# Mutations in a minibinder against a CopC domain-containing protein

The target is a CopC domain-containing protein from Alphaproteobacteria.

Target sequence: MLRRTMIAALLVLPGQAVHAQQPAGDVHVLESTPAANAHIGRKSSAFFVRFDRPVDHSKSTLTITHGDKVIERLHPRLESAPEVLFAAAPTLPPGDYKLHWAVITLQGTKAIEGDIPFKVSDQPPQ

Starting binder: SAAAAGLGKVKTRREAREVKELAYKEMIDLIHNSDMQSPAARRRMRQLFRILRELNRLERELP

Backbone model:
Amino acid sequence: MLRRTMIAALLVLPGQAVHAQQPAGDVHVLESTPAANAHIGRKSSAFFVRFDRPVDHSKSTLTITHGDKVIERLHPRLESAPEVLFAAAPTLPPGDYKLHWAVITLQGTKAIEGDIPFKVSDQPPQ
Amino acid sequence: SAAAAGLGKVKTRREAREVKELAYKEMIDLIHNSDMQSPAARRRMRQLFRILRELNRLERELP
């Protein structure tokens, strides 16, 4: 009696190329507004995060935090480009914040997450 | 817009990627230079998202 483990088939073929192409923990931010460590004014009207691959907008989130406290959960626009999370930015008082992103790729089932630190000032240097 | 003009000229996957970079630059410039609550800026942003979706489709289909 042969115990047929399809595990052998998985080992053989696509793991090399597909695994290198799309590991679940290999999502990177290519650019963002605010940029990491940016000083922004209070007139910022939208937040934007671009990834190196498409994400599932309906299962992905953007959150503003201050220290360990969640200030606001944003609502990424579903009509944005597949690799982009884009949301209206709230007016924030001056302070140090993080834009916390959590994304699920189109092939993934677990969220991958990170932080983009930024500062809000009444008179940003730029 | 440079991204809209470039979209009409795309023949290859590489060209689609290049025009996508122009669209992202225009998007960031719009955020930095406009009131995103205004109807004109919102319309321009929706146009840029439409251009990016088409460029993504072309990138999948072109050589």

All structures and outcomes here are computed predictions, not measurements.

## Y24H

Can histidine replace the binder's Tyr24, which lies against target Phe48, Arg50, Glu83 and Val84 and hydrogen-bonds to Glu83?

The mutant ranks far worse than the parent sequence (the best design so far, kept until a mutant outranks it). The model cannot place it reliably, perhaps because the smaller ring cannot both cover the patch and reach Glu83.

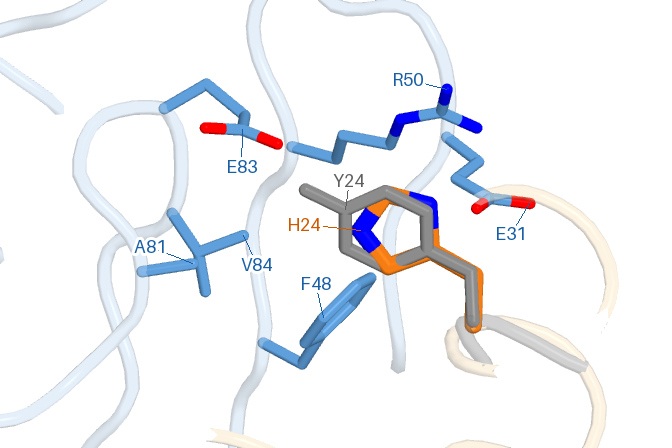
Y24H, with the old side chain gray, the new one orange, and target residues including Phe48, Arg50 and Glu83 blue. In every panel, a dashed line is a polar contact in that particular model; only those that persist from model to model count as bonds in the text.

## Y24W and R53L

What if binder Tyr24 becomes tryptophan, while leucine replaces Arg53, which touches target Pro82 and hydrogen-bonds to the backbone of target Ser80?

Binding is predicted to weaken greatly, and no dependable complex forms. Leucine's side chain cannot hydrogen-bond and tryptophan may be too bulky, so either could be responsible.

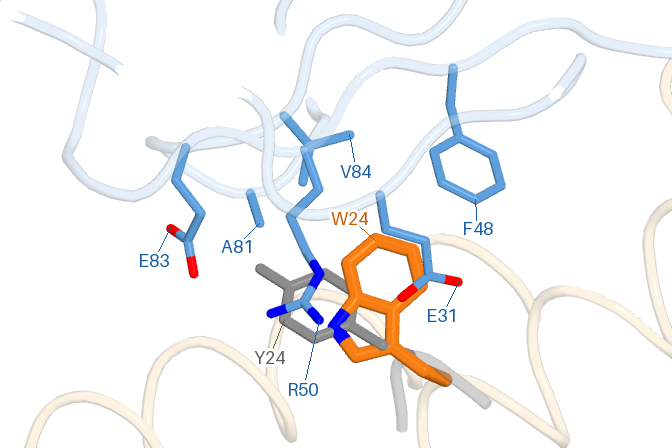
Y24W beside target Phe48, Arg50, Glu83 and Val84.

## Y24R and I31L

How does the binder fare with arginine for Tyr24 and leucine for Ile31, which rests on target Ala46, Phe48 and Phe86?

By the model, it is far less likely to bind, and its position is uncertain. Arginine may sit poorly beside the target's positive Arg50, though the leucine could also contribute.

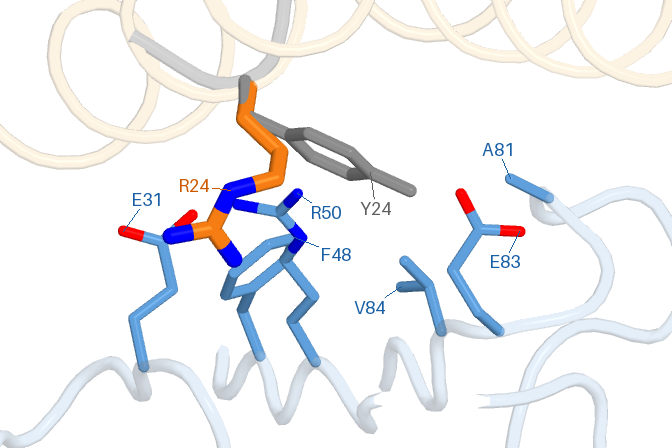
Y24R near target Phe48, Arg50 and Glu83.

## F49Q and L52F

On the binder's third helix, Phe49 touches target Ser80 and Phe86, and Leu52 touches target Ala81. What happens when they become glutamine and phenylalanine?

This pair ranks far worse and yields no trustworthy arrangement. A polar amide is probably a poor partner for the ring of Phe86, but this mutant cannot apportion the loss.

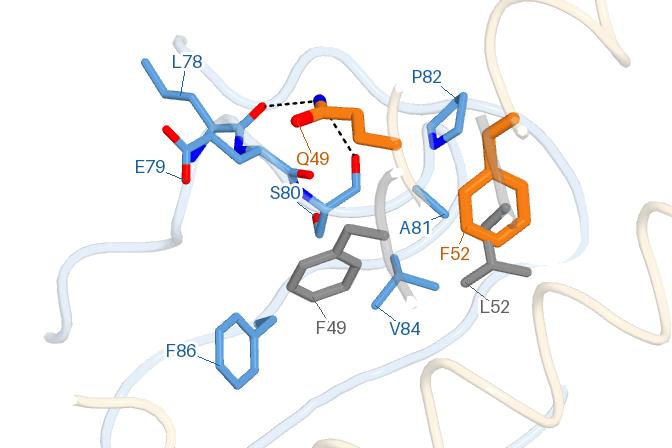
F49Q and L52F with target Ser80, Ala81 and Phe86.

## M27Y

Does tyrosine suit the place of Met27, which meets target Phe48 from the binder's second helix?

The mutant is predicted to bind much more weakly. Tyr27 reaches both Phe48 and Phe86 on the target, but binder Phe49 loses Phe86, and binder Glu21 no longer sits near target Glu31. The large ring may be displacing Phe49 and shifting the interface.

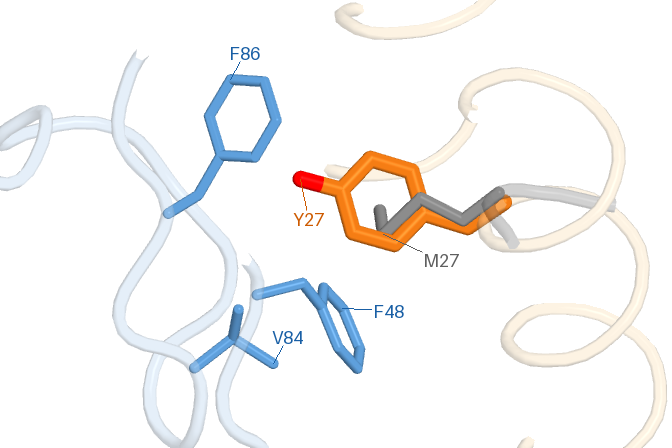
M27Y beside target Phe48, Val84 and Phe86.

## E21R and Y24F

Binder Glu21 forms a salt bridge with target Arg50 while lying near the negative target Glu31. What comes of reversing its charge and also removing the hydroxyl of binder Tyr24?

The result ranks far worse, with no clear binding position. Repulsion from Arg50 and loss of the hydrogen bond to target Glu83 are both plausible causes.

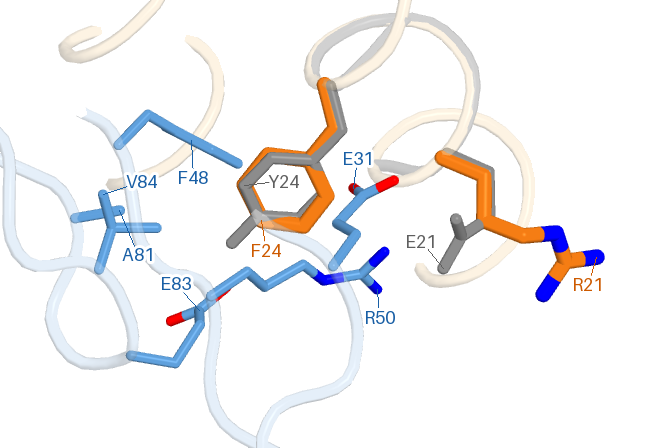
E21R and Y24F with target Glu31, Arg50 and Glu83.

## I31Y

Is there room for tyrosine where binder Ile31 meets target Ala46, Phe48 and Phe86?

This mutation alone is predicted to weaken binding sharply. No reliable structure shows why, but a long, rigid ring probably overfills a space suited to a compact hydrophobic side chain.

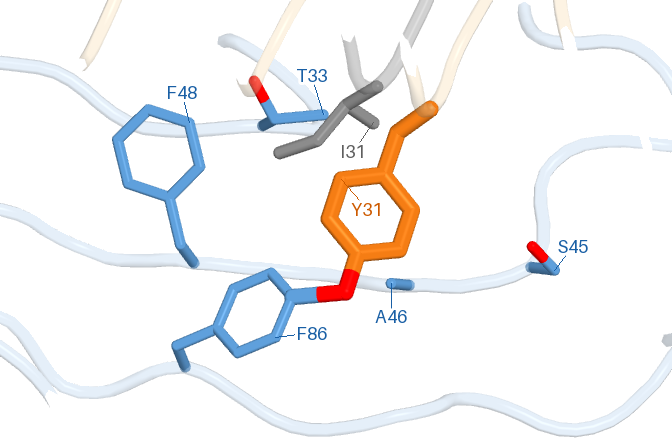
I31Y among target Ala46, Phe48 and Phe86.

## E21D and I31S

What if two binder side chains shrink, Glu21 (paired with target Arg50) to aspartate and Ile31 (against the target's phenylalanines) to serine?

The model finds the mutant much less likely to bind and cannot settle its placement. Aspartate keeps the charge but may fall short of Arg50, while serine gives up hydrophobic surface.

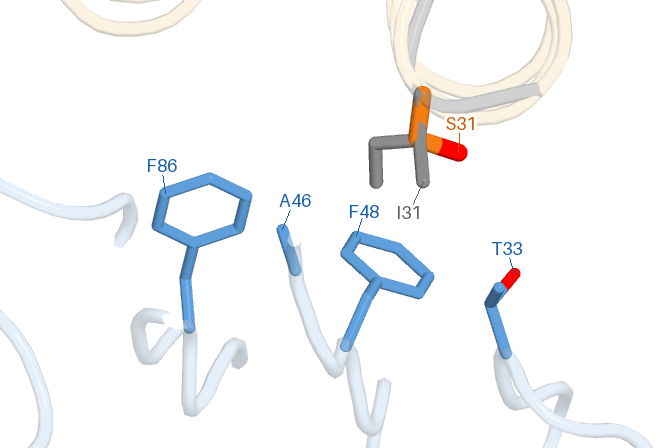
I31S with target Thr33, Ala46, Phe48 and Phe86.

## Y24F and F49E

How does the binder respond when Tyr24, bonded to target Glu83, becomes phenylalanine, and Phe49, against target Ser80 and Phe86, becomes glutamate?

It ranks far worse, and its contacts cannot be read with confidence. Besides removing a hydrogen-bond donor, the pair brings a charge to a hydrophobic surface, where shedding water is probably costly.

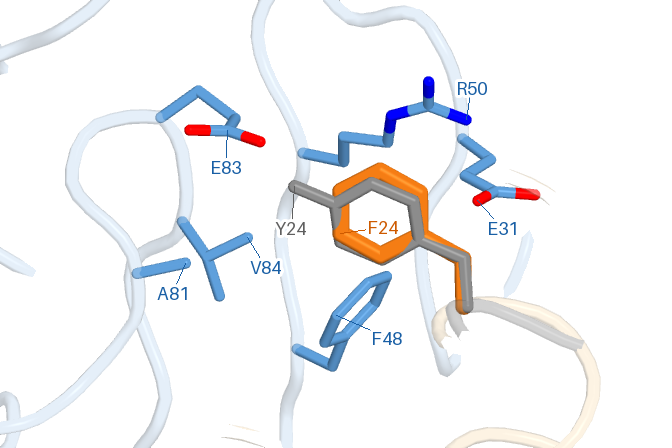
Y24F near target Phe48, Glu83 and Val84.

## E21N and L52D

Can the binder take asparagine for Glu21, the partner of target Arg50, along with aspartate for Leu52, next to target Ala81?

Much weaker binding is predicted, without a well-defined complex. Neutral asparagine cannot form a salt bridge, and aspartate may be repelled by the nearby target Glu83.

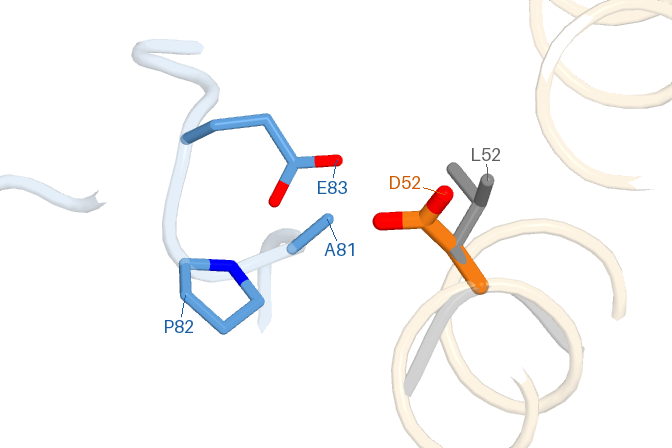
L52D beside target Ala81, Pro82 and Glu83.

## L52F

What does phenylalanine do on its own in place of binder Leu52, against target Ala81?

The mutant ranks worse. Phe52 still touches only Ala81, so its bulk gains no new partner, though the contacts do not explain the decline. The steeper fall when F49Q accompanies it suggests that the glutamine carries a cost too.

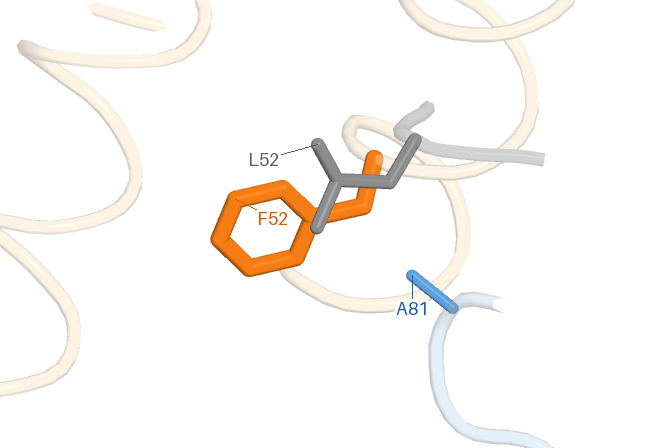
L52F next to target Ala81.

## F49Y

Can binder Phe49, lying against target Ser80 and Phe86, accept a hydroxyl and become tyrosine?

By the model, this makes the binder far less likely to bind and leaves its placement unresolved. The ring's tip probably sits in a snug spot with little room for a polar group.

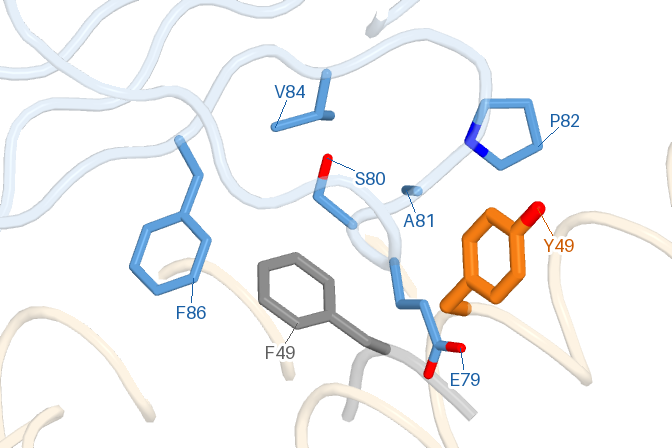
F49Y with target Ser80, Val84 and Phe86.

## K20H and M36S

Binder Lys20 grazes target Glu83, and Met36, in a binder loop, leans on target Ser45. What follows when they become histidine and serine?

The mutant ranks far worse, and the model offers no firm structure for the complex. Lost packing at Ser45 or lost attraction to Glu83 could each play a part.

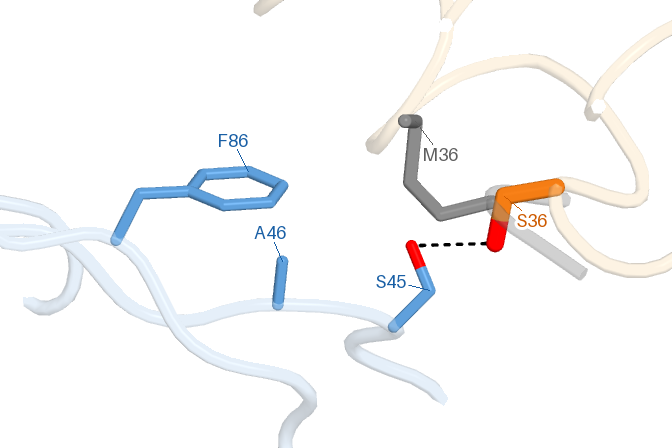
M36S near target Ser45, Ala46 and Phe86.

## R17L and M27V

What if leucine replaces binder Arg17, which has no lasting contact with the target, and valine replaces binder Met27, against target Phe48?

The mutant is predicted to bind more tightly and becomes the parent sequence. Val27 keeps the contact with Phe48, and binder Phe49 now also reaches target Val84. A smaller residue at 27 may let the helices settle closer, consistent with the result for tyrosine, but its effect cannot be separated from that of R17L.

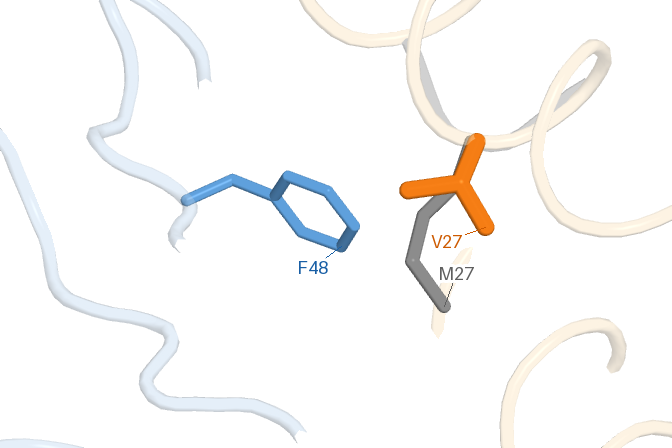
M27V beside target Phe48.

## L52I

In this parent sequence, Leu52 only brushes target Ala81. Does switching to its isomer, isoleucine, matter?

The mutant ranks better, so L52I is carried forward with R17L and M27V. Ile52 lightly touches target Ala81 and Glu83, while binder Phe49 gains a contact with target Phe48. The benefit may be indirect, with isoleucine's shape helping the neighbouring ring to seat.

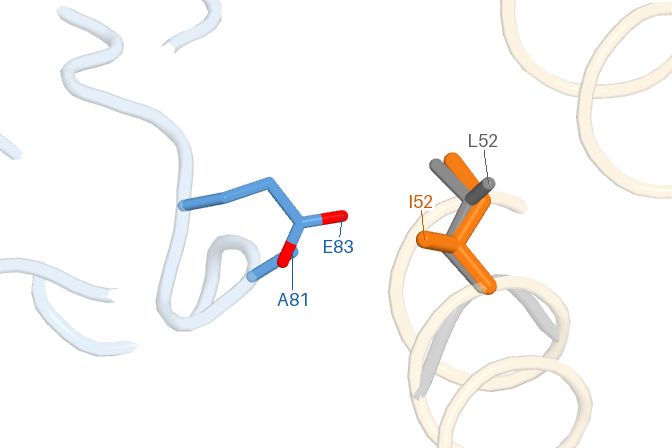
L52I with target Ala81 and Glu83.

## Q47S and F49Q

Binder Phe49 now meets target Phe48, Ser80, Val84 and Phe86. How does glutamine do there, together with serine for binder Gln47, which makes no consistent target contact?

The pair is predicted to weaken binding severely, and no convincing complex emerges. Losing the ring is the likelier cause, although Q47S is not tested alone.

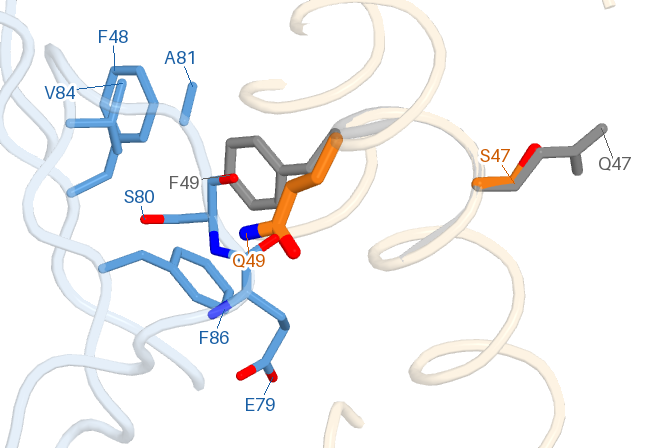
F49Q and Q47S with target Phe48, Ser80, Val84 and Phe86.

## E21K and F49M

Can methionine fill binder Phe49's place on that same patch, while lysine replaces binder Glu21 opposite target Arg50?

This mutant ranks far worse and has no secure position on the target. Lysine may repel Arg50, and flexible methionine may not reproduce the packing of a flat ring.

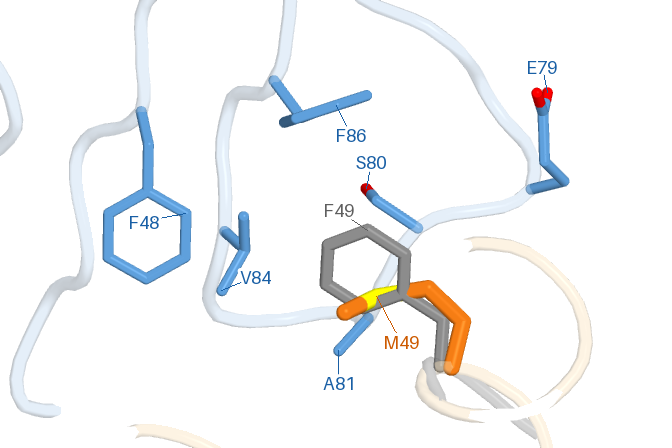
F49M among target Phe48, Val84 and Phe86.

## R17L, M27V and L52I together

The best design overall carries these three mutations and ranks far better than the start, with a confidently predicted interface.

Final binder: SAAAAGLGKVKTRREALEVKELAYKEVIDLIHNSDMQSPAARRRMRQLFRIIRELNRLERELP

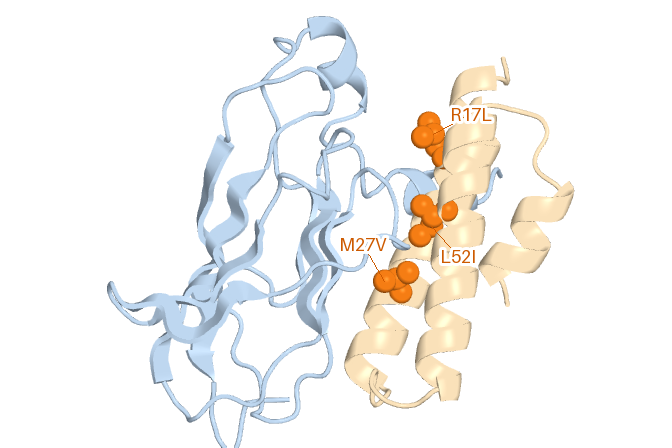
The whole final complex, with the target pale blue, the binder pale orange, and the side chains from R17L, M27V and L52I as orange spheres.

The predictions favor a closely fitted hydrophobic cover for Phe48, Val84 and Phe86 on the target's strands. On the binder, that means tyrosine at 24, which also hydrogen-bonds to target Glu83, isoleucine at 31 and phenylalanine at 49, supported by Ile28 and Met45. Compact, branched side chains appear to suit 27 and 52, although valine at 27 is only tested alongside R17L.

Around this core, the favored design pairs binder Glu21 with target Arg50. Binder Arg53 hydrogen-bonds to the backbone of target Glu79 and Ser80, and binder Asn56 to target Glu83. Target Ser45 is held by packing from binder Met36 and by backbone hydrogen bonds with binder Ile31 and Ser34.

Single mutations argue against aromatic rings at binder positions 27, 31 and 52, histidine at 24, and even an added hydroxyl at 49. Less directly, paired mutations warn against bringing polar or charged groups into the core or disturbing the salt bridge at 21.